Student: How can a small protein satisfy the backbone hydrogen-bonding groups of an exposed strand while also covering the greasy side chains beside it? That is the problem posed by this site on an Apple domain-containing protein from Araneidae.

The target sequence is: MLSGILTKTVKSFQIMLVLYFSVVIYSSVAQSESLACSMEMQSFELVTGYVFTAPDDTLELVPGTLHLTECLSYCRHNTSCRAVNFETGLCVLFSSSASDRPEALTSSEFPVFTIYAQKICLQGTHSLADHMII

The starting minibinder, of 68 residues, is: EEIDLEDPPKDGKIWVRALQHPDGRITLEFRAPLPDGEPIGLLLRQEFPSLEEAREIAKRIIKAARPQ

Tutor: Every structure and binding outcome here is computed, not measured. In the starting model, the binder's fourth strand pairs with the backbone of target F44 and L46. Binder L34 and P35 lean on the target helix around T69 and S73, and the end of the binder's helix meets target H67 and L68. Each round makes swaps in the running best binder and is judged against it.

Student: Which direction does predicted binding move with L42→V?

Tutor: Sharply downward. On the fourth strand, binder L42 rests against target L46 and L72, whereas the valine variant cannot be placed on the target with confidence. Valine is also hydrophobic but shorter, so it may lack the reach for this patch.

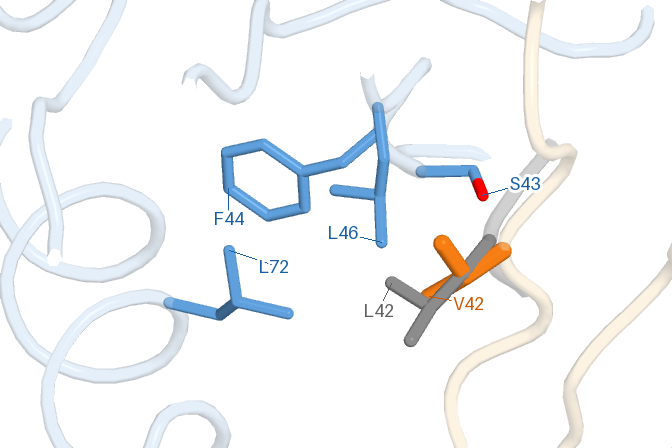
L42→V near target F44, L46 and L72, with the old side chain gray, the new one orange and target residues blue. Dashes in these pictures mark polar contacts in a single prediction; a bond that most other predictions lack is treated as absent in the text.

Student: True or false: the A32→H + A65→M variant and the running best are predicted to bind about equally.

Tutor: False; the variant is predicted to bind far worse. Binder A32, on the third strand, only grazes target T69, while A65, on the binder's helix, touches target L68 and hydrogen-bonds through its backbone to T69. With both enlarged, no reliable docking emerges. Crowding is plausible, but neither swap can be blamed alone.

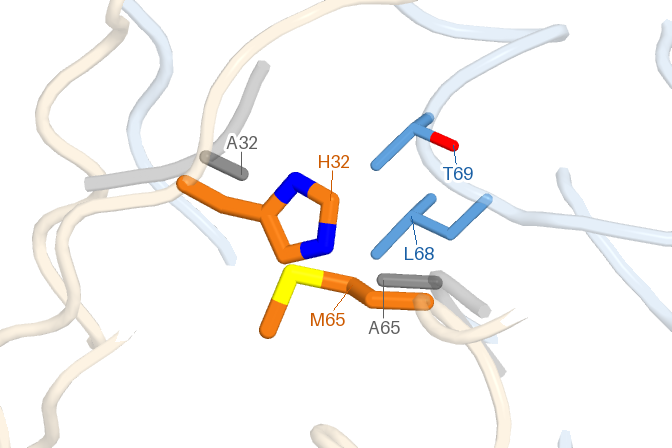
A32→H + A65→M beside target L68 and T69.

Student: Does W15→R hurt binding?

Tutor: No, it is predicted to help, and this becomes the running best. Neither residue at this second-strand position keeps a steady contact with the target. The binder shifts, and its R66 loses a backbone hydrogen bond to target H67. The contacts don't explain the gain.

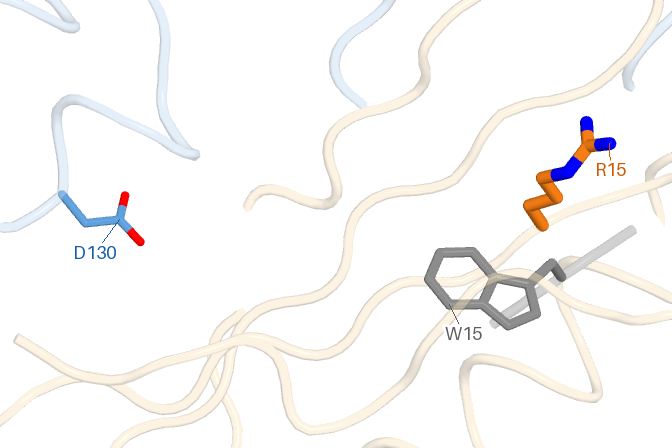
W15→R shown with target D130.

Student: How does G41→N + A65→S change affinity?

Tutor: It probably leaves predicted affinity unchanged, so neither swap is kept. The binder repositions, but its N41, on the fourth strand, retains glycine's backbone pairing with target F44. Binder S65 loses alanine's contact with target L68 yet keeps the backbone bond to T69. Preserving those bonds may be why the pair is tolerated.

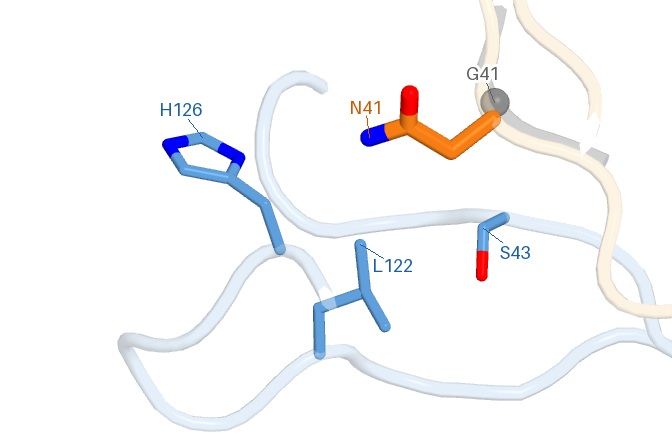
G41→N with target S43, L122 and H126.

Student: Say whether L44→V hurts or helps.

Tutor: It helps predicted binding and is carried forward with R15. Both leucine and valine at this fourth-strand position touch target L46. Binder I61 now reaches that leucine too, while binder A65 leaves target L68. Valine favors strand geometry, and its smaller size may let the binder's helix settle closer.

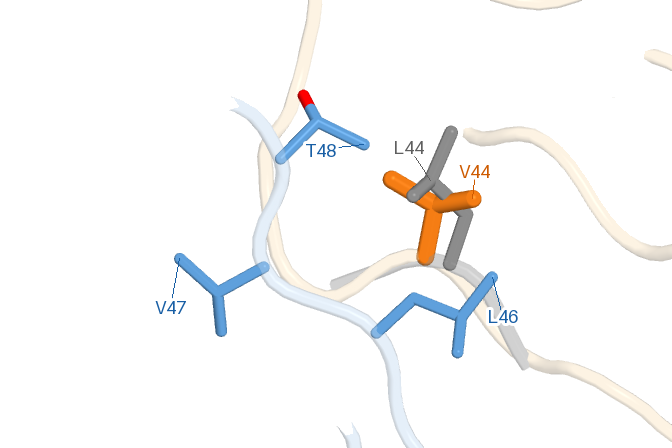
L44→V beside target L46, V47 and T48.

Student: In what direction, if any, would L43→F move binding?

Tutor: Predicted binding stays about where it is, so leucine remains. The ring adds contacts with target S43 and L122, while binder E29 loses target M132. Either residue pairs its backbone with target F44 and L46, which suggests that this strand position contributes mainly through its main chain.

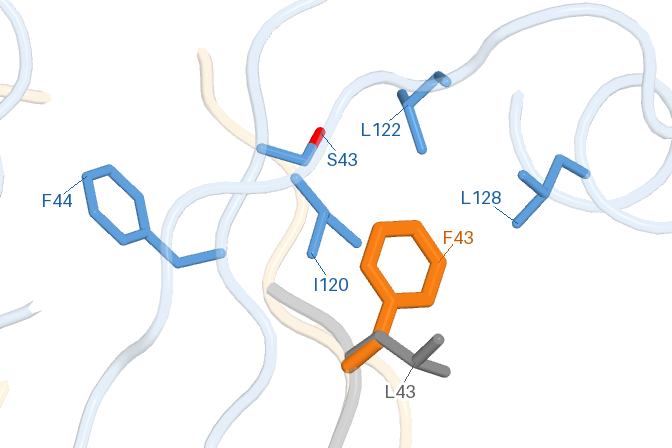
L43→F among target S43, F44, I120, L122 and L128.

Student: Which way does binding move with I61→L?

Tutor: Steeply downward, in the prediction. From the binder's helix, isoleucine touches target L46 and T48, but leucine keeps only T48. Binder G41 also loses its backbone pairing with target F44, although binder L42 and L43 gain contacts. The two side chains are isomers, so the branch position probably matters for the fit.

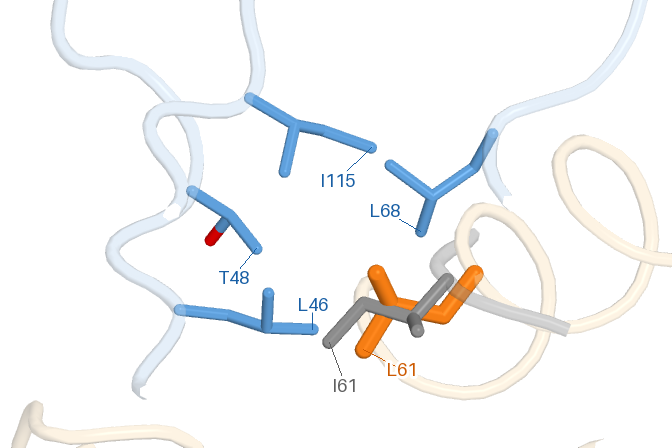
I61→L with target L46, T48, L68 and I115.

Student: Suppose I claim that A65→L binds about as well as the running best. True or false?

Tutor: False; it is expected to bind worse. Leucine keeps alanine's backbone bond to target T69 and adds packing against L68 and T69. Those contacts don't account for the decline, a reminder that touching more surface need not mean fitting better.

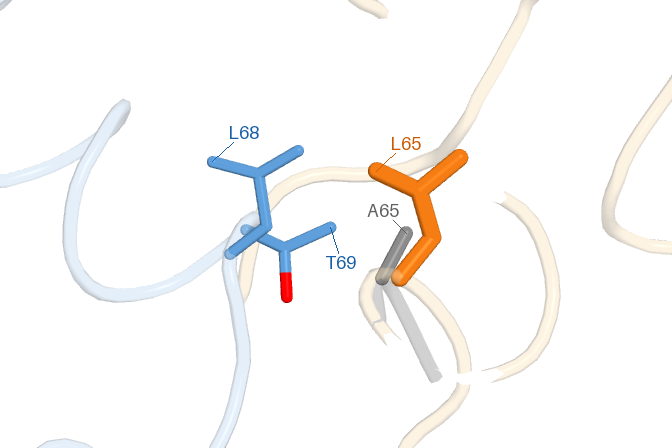
A65→L next to target L68 and T69.

Student: Does R31→W + R45→F hurt binding?

Tutor: Yes, it badly hurts predicted binding. Binder R45, in the loop after the fourth strand, forms a salt bridge with target E45, touches V47, and hydrogen-bonds to Q118 and the L46 backbone. Phenylalanine merely rests against E45, and the binder shifts. On the third strand, W31 loses arginine's faint contact with target M132. The lost polar bonds are a likely cause, though this round cannot separate the swaps.

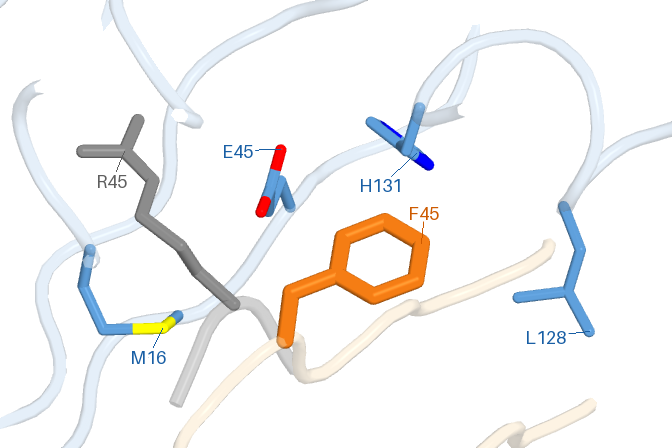
R45→F with target E45, L128 and H131, the old binder overlaid on the new pose.

Student: How does F30→W change affinity?

Tutor: It probably lowers it, with a large predicted drop. On the third strand, phenylalanine only brushes target L128 and M132, while tryptophan presses against target L46 and L68. Meanwhile binder L42 loses target L46, and binder R45 loses its bond to target Q118. The larger ring may displace better contacts than it supplies.

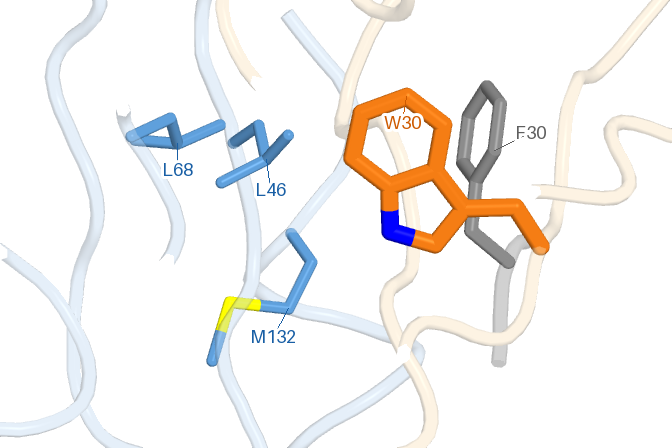
F30→W with target L46, L68 and M132.

Student: Does R45→Q help or hurt?

Tutor: It hurts modelled binding severely. Glutamine still lies against target E45 and V47 and keeps the backbone pairing with L46, but the salt bridge to E45 and the hydrogen bond to Q118 disappear. This single swap suggests that arginine's positive charge and reach are what suit this spot.

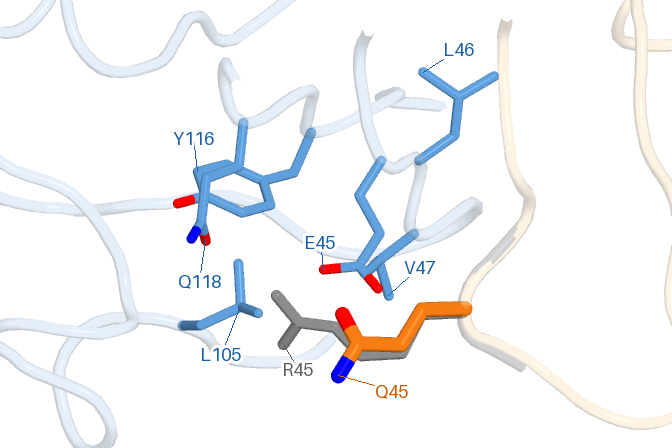
R45→Q among target E45, L46, V47 and Q118.

Student: In what direction, if any, would A32→I move binding?

Tutor: Far downward, by prediction. Like alanine, isoleucine hardly meets target T69. Elsewhere, binder L43 gains target E45 and I120, while binder I61 loses target L46. The added bulk may disturb the packing indirectly, since its own contacts explain little.

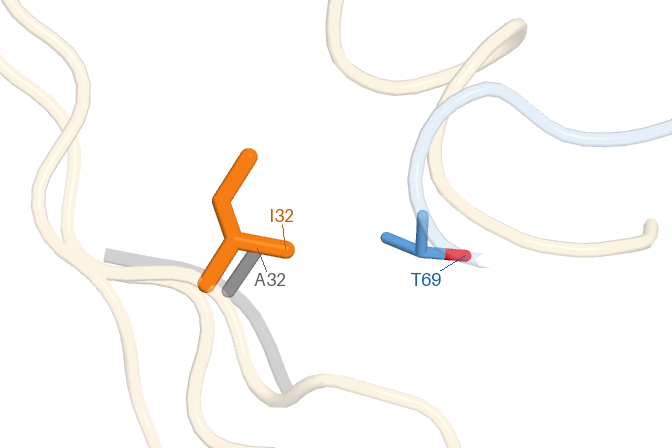
A32→I near target T69.

Student: Which direction does binding take with A32→G + P35→V?

Tutor: Computed binding falls a long way. Glycine gives up alanine's slight contact with target T69. In the binder's loop, proline lies against target T69, E70 and S73; valine trades E70 for L72 and R76, with a backbone bond to R76. Binder D36 gains contacts, but binder L34 loses target T69 and R76. Both swaps free the backbone, which might be costly, though neither is tested alone.

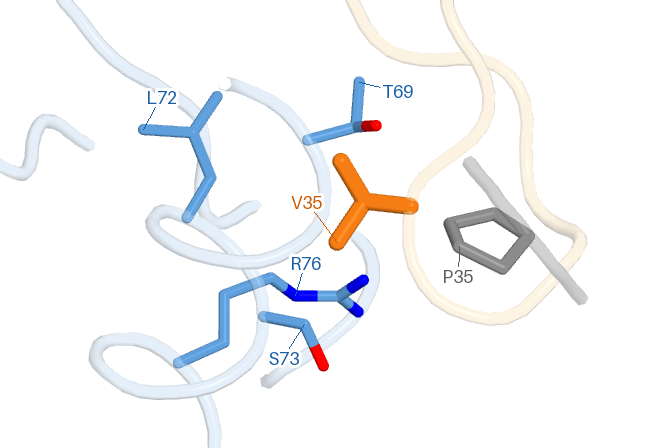
P35→V with target T69, L72, S73 and R76, the old binder overlaid on the new pose.

Student: True or false: L42→A and the running best bind about equally.

Tutor: False; the variant is predicted to bind much worse. Alanine still touches target L46 and adds F44, but the surroundings rearrange: binder F30 moves onto target L46, binder I61 loses it, and binder R45 loses target Q118. Together with the valine result, this suggests that the position needs leucine's length.

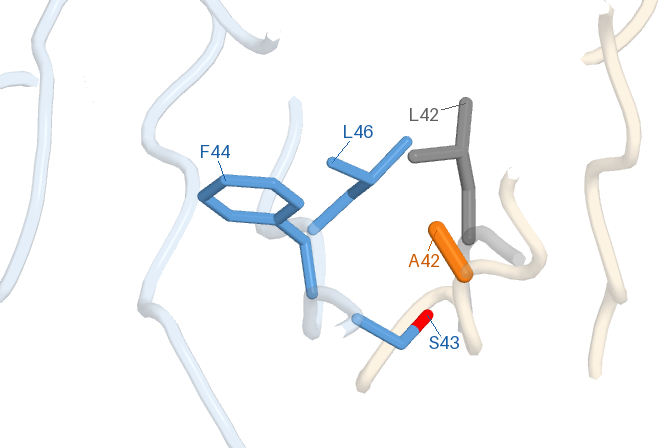
L42→A with target S43, F44 and L46, the old binder overlaid on the new pose.

Student: Does R17→Q hurt binding?

Tutor: Yes, the predicted loss is large. Arginine on the second strand only skims target M132, whereas glutamine contacts H131 and M132 and hydrogen-bonds to the H131 backbone. Binder E29 loses target M132, but binder A65 and R66 gain contacts. These changes offer no clear reason for the drop.

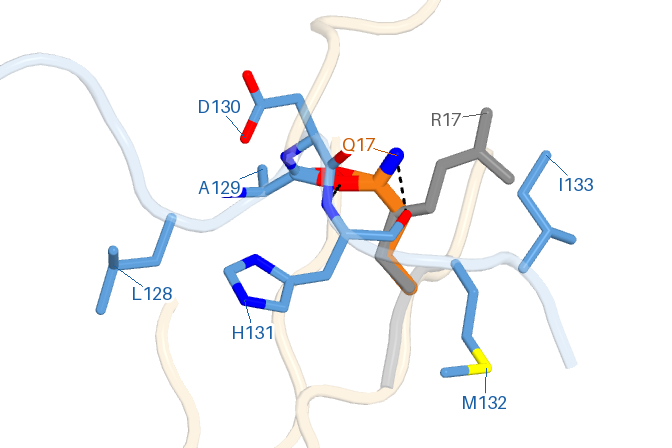
R17→Q beside target L128, H131 and M132.

Student: How does A65→I + P67→G change affinity?

Tutor: It probably raises it, according to the prediction, and the pair joins the running best. Binder I65 replaces alanine's backbone bond to target T69 with one to H67, and nestles against L68 and T69. Where binder P67 leans on target H67, glycine makes a backbone hydrogen bond, and binder R66 regains its own. A more flexible tail may let the helix end adjust, but the credit belongs to the pair.

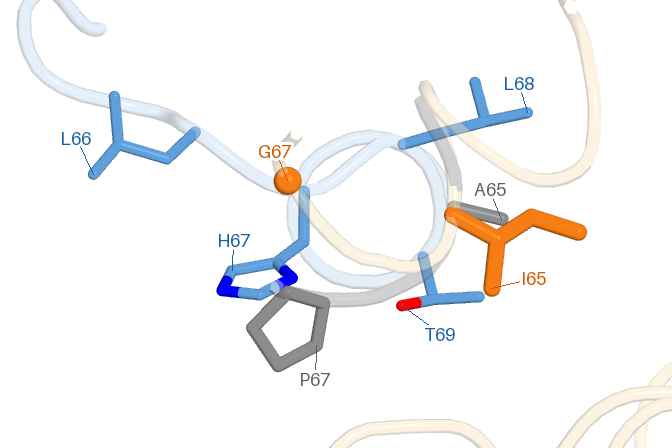
A65→I + P67→G with target L66, H67, L68 and T69.

Student: Which design is best overall?

Tutor: The one carrying W15→R + L44→V + A65→I + P67→G. It is predicted to bind far better than the start, and its interface is modelled with confidence.

Its sequence is: EEIDLEDPPKDGKIRVRALQHPDGRITLEFRAPLPDGEPIGLLVRQEFPSLEEAREIAKRIIKAIRGQ

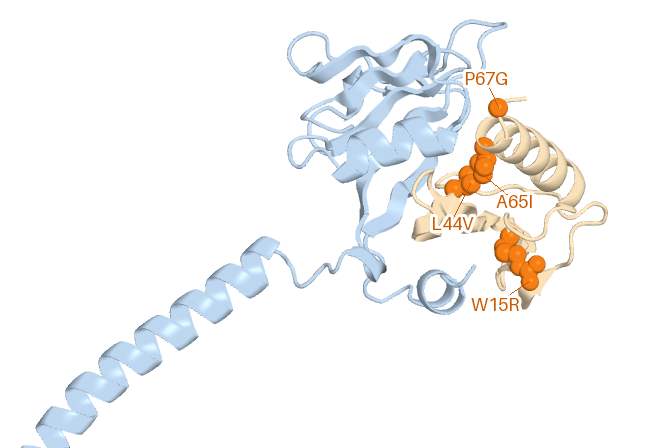
The whole final complex, with the target pale blue, the binder pale orange and side chains that differ from the start as orange spheres.

Student: So what does this target want from a binder?

Tutor: The predictions favor backbone pairing from binder positions 41, 43 and 45 to target F44 and L46. Around target L46 they favor precisely shaped hydrophobic side chains: leucine at binder position 42, valine at 44 and isoleucine at 61. Arginine at 45 complements target E45 and Q118, while binder Q46 hydrogen-bonds to target T48.

Binder L34 and P35 cover the target helix, and I65 together with G67 suits the stretch from target H67 to T69. Arginine is also preferred to tryptophan at binder position 15, for reasons that remain unclear.

The predictions argue against shortening binder L42, removing the charge of R45, moving the branch of I61, enlarging F30 or A32, or putting glutamine at 17 or leucine at 65. Extra contacts alone count for little, especially when they cost the strand pairing or the packing around target L46.